The target is a BcpO-related WXXGXW repeat protein from Pseudomonadota.

Target sequence: MASAQVSISISVGTPPPPPRYEVVPPPRRGYVWAPGYWNWGKHGYVWIAGSWHRARPGYLYHHPRWVRSGDRWDYHQAYWGRDPRWHRDRGRHRGHHKHHGDHDH

Starting minibinder: QPLSYAEVAERMLSLFEAGRLSKEDMRARIDRMMDEVNRRLESASEEEEEEYFDEYEMFEDAQPLFDAGLYEQLRQYLEKARAAQ

In silico complex, binder last:
Amino acid sequence: MASAQVSISISVGTPPPPPRYEVVPPPRRGYVWAPGYWNWGKHGYVWIAGSWHRARPGYLYHHPRWVRSGDRWDYHQAYWGRDPRWHRDRGRHRGHHKHHGDHDH
Amino acid sequence: QPLSYAEVAERMLSLFEAGRLSKEDMRARIDRMMDEVNRRLESASEEEEEEYFDEYEMFEDAQPLFDAGLYEQLRQYLEKARAAQ
């Protein structure tokens, strides 16, 4: 069954500011750290603080980003994409291990 | 017909914007719904997991928007989530 991924389209004429510095917390089992990023509010760019996202087996977290398109900047929302290296077998990634929240069971 | 989590969140946002729900109460309700979905994930079949992860992800995306005061973006996000069920 297909995932119901939601996305919001935003296109603006102003480049995003540099990312703000954040202390990355220690690894948390079962979770992926989503770094902070700039979103767009009523009065321009708004900083969204980093947060934990529950790991989704077989998927990789893709961070939000602004992508330049001509004279404009397009917002690309975060999403969980299929991990092409994830293997579903009885031995499970026998020669391949990950330490992030993308780790499978 | 029970309301979806997206529909509930949409209604809560409307109450918040109308001044009938404090920011603190709104945040607590989001947290409670996330906890509920998390408990469902603990006992979910493989078939159920994709739906429950989508619901949990919705709250993980919504919460930072709410915390940052991006209410119009949050409403648009929730409306699309409801429609995509």

Every structure here is predicted, and every effect comes from comparing calculations, with nothing measured.

The first mutant, Y56Q with E57N, is predicted to be neutral. In binder helix 3, Tyr56 lies against target Arg54, while Glu57 forms a salt bridge with target Arg56 and also contacts Gln5 and Trp80. Both replacement amides hydrogen-bond to Arg56. The binder shifts, and new salt bridges, including one from its Glu42 to target Arg54, may offset what is lost. The starting design is kept.

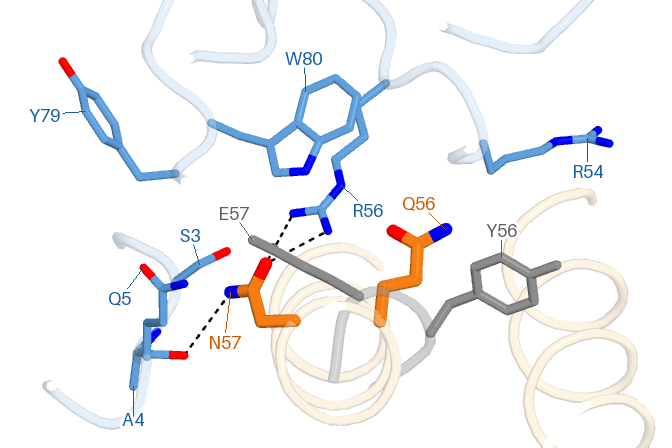
Y56Q and E57N near target Gln5, Arg54, Arg56 and Trp80, with old side chains in gray, new ones in orange and target residues in blue. The close-ups each come from a single predicted structure, whose polar contacts are dashed; the text follows the consensus of the predictions, so the two can differ.

L70W with K80L brings a large predicted loss. The binder's loop residue Leu70 rests on target Asn39 and Val46, and its Lys80, in helix 4, touches target Val6 and hydrogen-bonds to the Ser7 backbone. Tryptophan may be too bulky, and a leucine side chain cannot make that bond, but the mutant cannot be placed reliably enough to check either idea.

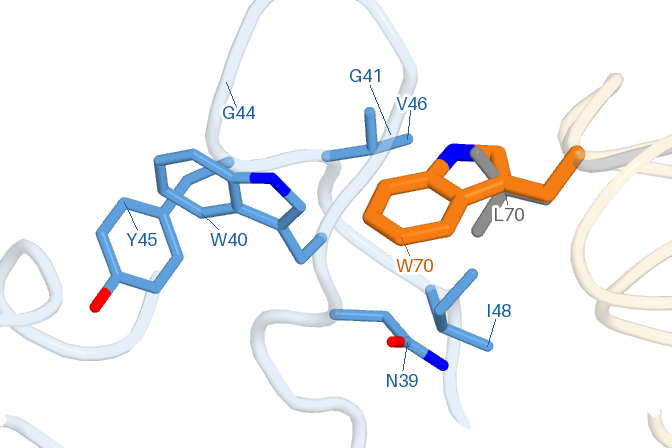
L70W, overlaid on the earlier pose, near target Asn39, Trp40 and Val46.

The calculation strongly disfavors Y56D, E57H and Q76M together. These remove the ring beside target Arg54, the acid paired with target Arg56, and a helix 4 glutamine that grazes target Ile8. The new binding geometry is uncertain. Since amides at 56 and 57 are tolerated, the trouble probably lies in these particular replacements.

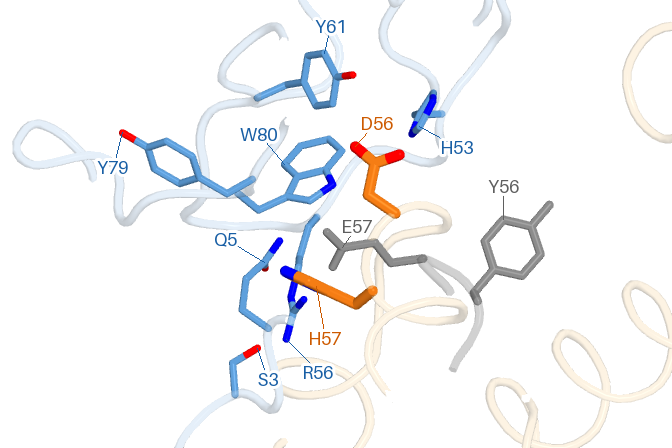
Y56D and E57H, overlaid on the earlier pose, near target His53, Arg56 and Trp80.

N38S plus A84V leaves predicted binding about the same, so neither is kept. Serine preserves the hydrogen bond from Asn38, in binder helix 2, to target Arg54. Valine gives the end of helix 4 a new contact with target Ala4, while binder Glu57 loses its hydrogen bond to target Gln5.

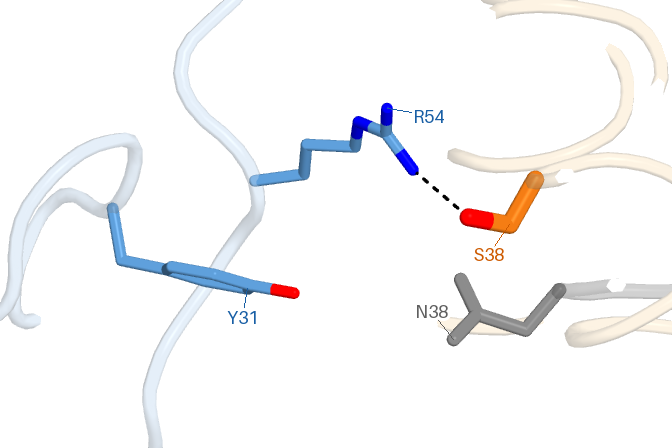
N38S beside target Tyr31 and Arg54.

N38E, E42D and Q63R are together predicted to strengthen binding. Binder Glu38 turns the hydrogen bond to target Arg54 into a salt bridge and adds a hydrogen bond to target Tyr31. One helical turn away, Asp42 also pairs with Arg54, whereas Glu42 has no stable partner. Position 63 makes no lasting contact before or after, so the acids around the positive arginine are the likeliest explanation, though no mutation is tested alone. This becomes the best design so far.

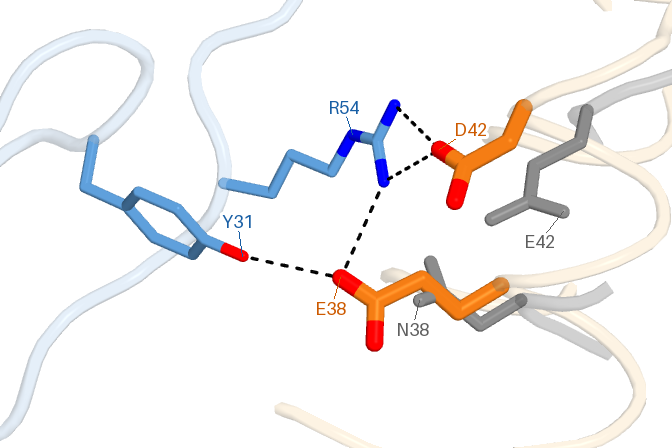
N38E and E42D beside target Tyr31 and Arg54.

On that background, E46D with E49T is predicted to be neutral and is set aside. Both helix 3 glutamates form salt bridges with target Arg88, and neither shorter replacement keeps hold of the target. Those ion pairs apparently contribute little, as is common when water competes for the charges.

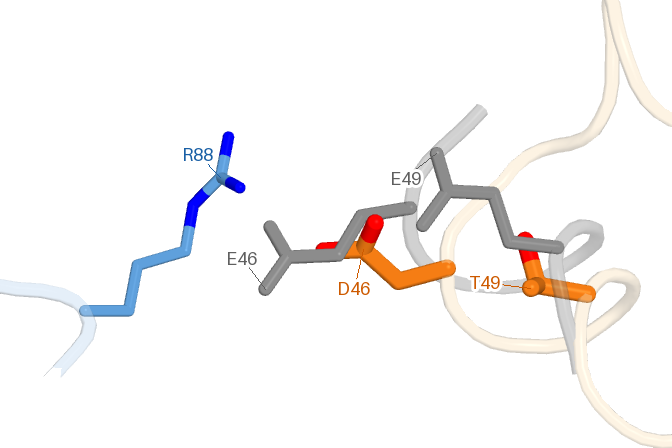
E46D and E49T with target Arg88.

Combining E46D, F53Y and L70T is predicted to weaken binding. Binder Asp46 again lets go of target Arg88. Tyr53 keeps the phenylalanine's contacts with target Arg54, Arg56 and Pro57 and hydrogen-bonds to the Ala55 backbone. Binder Thr70 still touches target Val46 but leaves Asn39, and in the shifted pose binder Gln73 also loses its hydrogen bond to Asn39. That loosened patch may account for the loss.

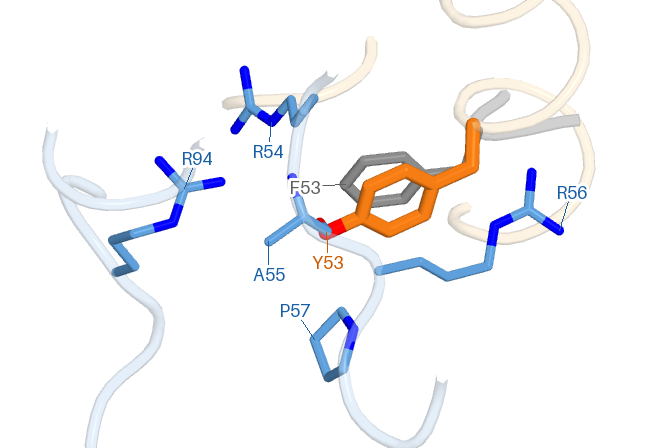
F53Y among target Arg54, Ala55, Arg56 and Pro57.

E60Y with D61Q gives a predicted gain. In helix 3, Glu60 hydrogen-bonds to target His53 and the Arg54 backbone. Tyrosine instead lays its ring against target Trp52 and His53 and hydrogen-bonds to Ser51, a plausible match for a strand that is both aromatic and polar. Binder Phe53 moves onto target His53 and Trp80, and binder Tyr56 also reaches His53. Position 61 makes only glancing contact either way. Both mutations join the best design so far.

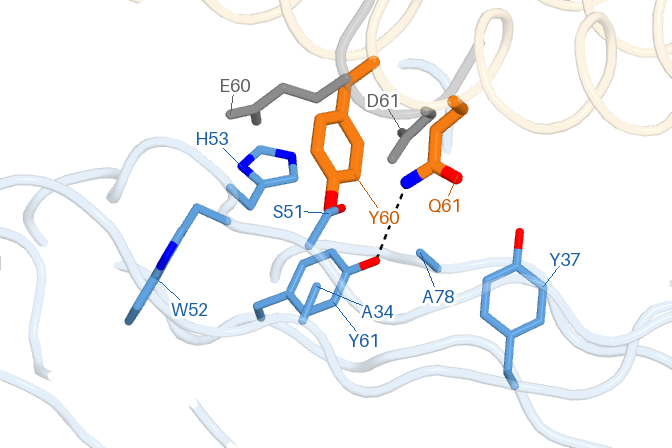
E60Y and D61Q near target Tyr37, Ser51, Trp52 and His53.

The calculation is indifferent to E50D, D54N and E72D, which are not carried forward. Binder Asp50 forms a salt bridge with target Arg56, which Glu50 only brushes. Binder Asn54 comes just within reach of the same arginine, and position 72 stays out of the interface. A new salt bridge evidently need not mean better predicted binding.

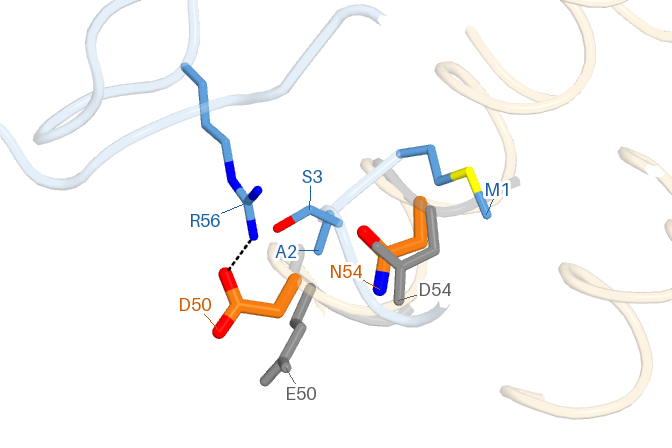
E50D and D54N near target Met1, Ser3 and Arg56.

A mutant carrying E38Y, Y60V and Y77Q is predicted to be strongly deleterious. Binder Tyr38 still hydrogen-bonds to target Tyr31 but has no charge to offer Arg54. The small Val60 retains target His53 while giving up Ser51 and Trp52, and binder position 77 loses a marginal contact. Losing both the salt bridge and the broad aromatic surface probably outweighs the contacts gained elsewhere.

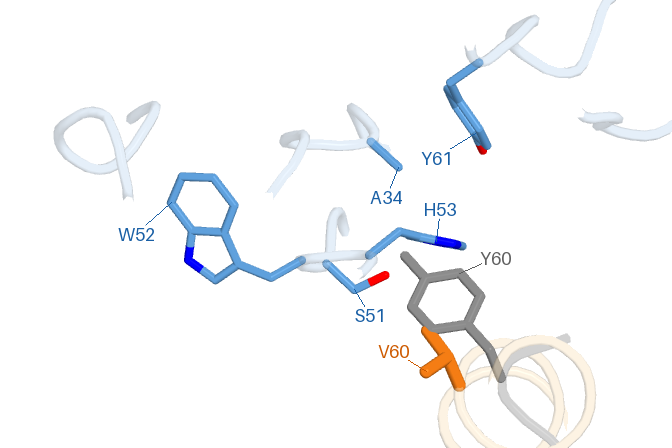
Y60V beside target Ser51, Trp52 and His53.

Pairing E50D with Q73N yields no clear predicted change. Binder Asp50 again pairs with target Arg56. In helix 4, Asn73 keeps the glutamine's hydrogen bond to target Asn39 and also bonds to the Trp40 backbone. Either amide seems to serve here, and the best design so far stands.

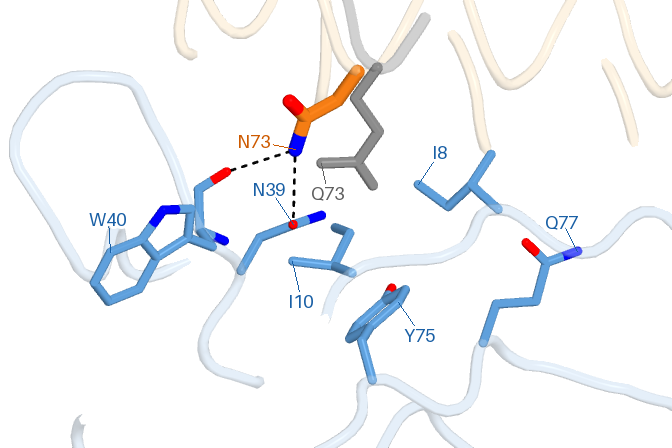
Q73N near target Ile8, Asn39 and Trp40.

Q61M with L65F is disfavored by the calculation. Binder Met61, like the glutamine, only skims the target. Phe65 settles against target Ile48, whereas Leu65 sits loosely by target Asn39. The pose shifts, separating binder Pro64 from Ile48 and breaking the hydrogen bond from binder Gln73 to Asn39, so the larger ring may gain its contact at its neighbors' expense.

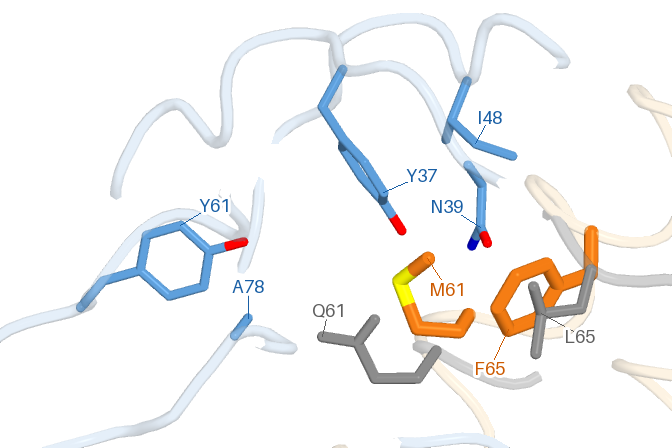
Q61M and L65F near target Tyr37, Asn39 and Ile48.

D42E, E57L and A84Q produce a predicted loss. Binder Glu42 has the same charge as aspartate but fails to keep the salt bridge to target Arg54, suggesting that length matters. In the best design so far, Glu57 hydrogen-bonds to target His53 and Trp80, whereas leucine can only lean on Gln5 and Trp80. Binder Gln84 adds faint contacts around target Val6. The lost polar interactions at either 42 or 57 could be responsible.

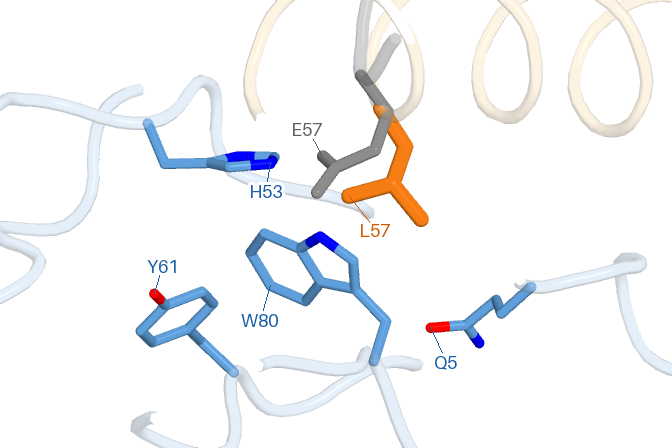
E57L among target Gln5, His53 and Trp80.

Together, E50D, A68G and K80E are predicted to weaken binding. Binder Asp50 makes the same salt bridge to target Arg56 seen in the neutral mutants, which points to the other mutations. Gly68 loses alanine's light touch on target Ile48 and may destabilize helix 3. Glu80 reverses the lysine's charge and largely gives up its packing against target Val6.

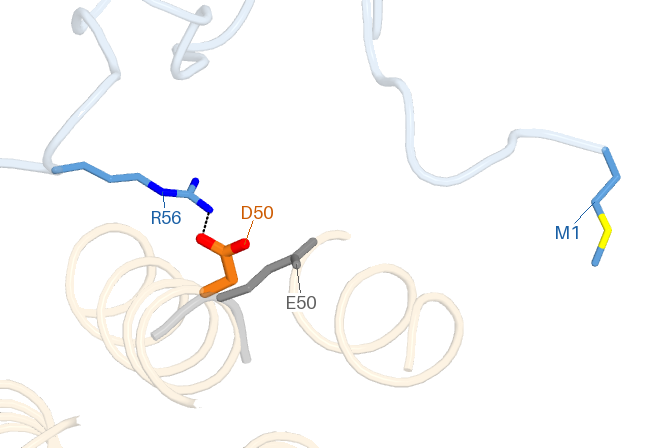
E50D with target Met1 and Arg56.

E38Q with L70K is heavily disfavored by the calculation. Glutamine removes the charge that pairs with target Arg54, and lysine puts a charge where leucine lies against target Asn39. Either could be costly, but the prediction settles on no dependable arrangement, so the new contacts are unknown.

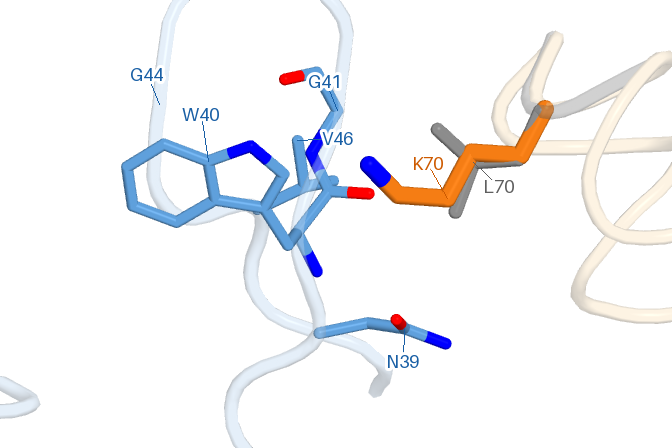
L70K, overlaid on the earlier pose, near target Asn39, Trp40 and Val46.

L70A plus K80N is predicted to be deleterious. Binder Ala70 leaves target Asn39 and only grazes Trp40 and Gly41, while binder Asn80 trades packing on target Val6 for a faint contact with Ser7. Both side chains appear too short to do the work of the originals.

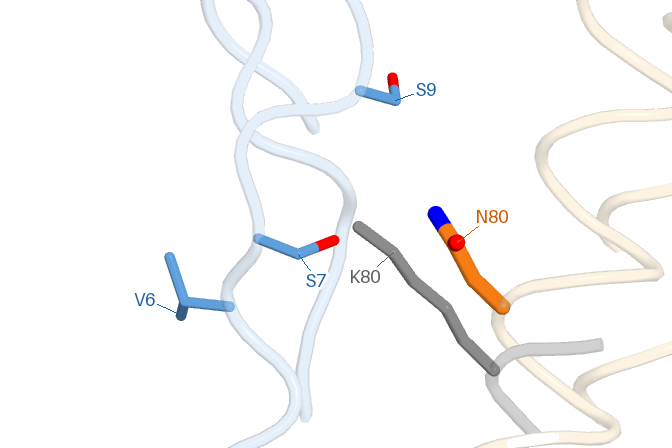
K80N near target Val6, Ser7 and Ser9.

F53L with P64I has essentially no predicted effect and is not adopted. Binder Leu53 gives up the ring's contacts with target His53 and Trp80, but lies along Arg54 and Arg56 and makes a backbone hydrogen bond to the latter. Ile64 covers target Ile48 as proline does. Binder Tyr60 slips off target Trp52, perhaps balanced by gains such as a salt bridge from binder Asp54 to Arg56.

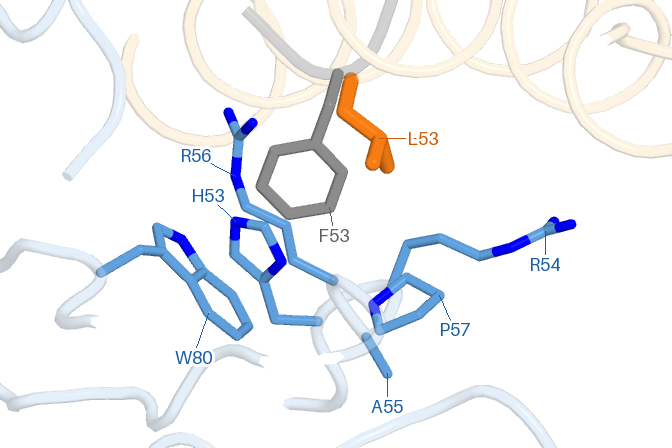
F53L among target His53, Arg54, Arg56 and Trp80.

The best design overall carries N38E, E42D, E60Y, D61Q and Q63R. It shows a large predicted gain over the start, and its interface is modelled with confidence.

Final sequence: QPLSYAEVAERMLSLFEAGRLSKEDMRARIDRMMDEVERRLDSASEEEEEEYFDEYEMFYQARPLFDAGLYEQLRQYLEKARAAQ

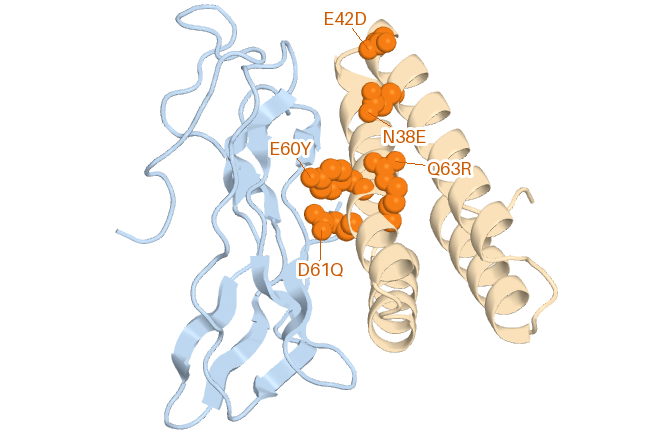
The final complex, with the target in pale blue, the binder in pale orange and side chains that differ from the start as orange spheres.

Against this target, the predictions favor acids on binder helix 2 and aromatic and hydrogen-bonding side chains on helix 3. Binder Glu38 and the shorter Asp42 pair with target Arg54, while binder Leu41 and Tyr56 lie against it. Binder Tyr60 spans target Ser51, Trp52 and His53, and binder Glu57 hydrogen-bonds to target His53 and Trp80. Farther along, the predictions favor keeping Leu70 and an amide at 73 next to target Asn39, and Lys80 against target Val6. Binder positions 53 and 64 appear to accept other hydrophobic side chains, and salt bridges from 46 and 49 to target Arg88, or from 50 to target Arg56, seem to matter little.

Because the mutations come in groups, their individual roles remain inferences. With that caveat, the predictions argue against removing the charge at binder position 38, lengthening the acid at 42, putting leucine at 57, shrinking the ring at 60 or adding bulk at 65. They also favor leaving Leu70 and Lys80 alone, since every mutant that replaces either is predicted to bind more weakly.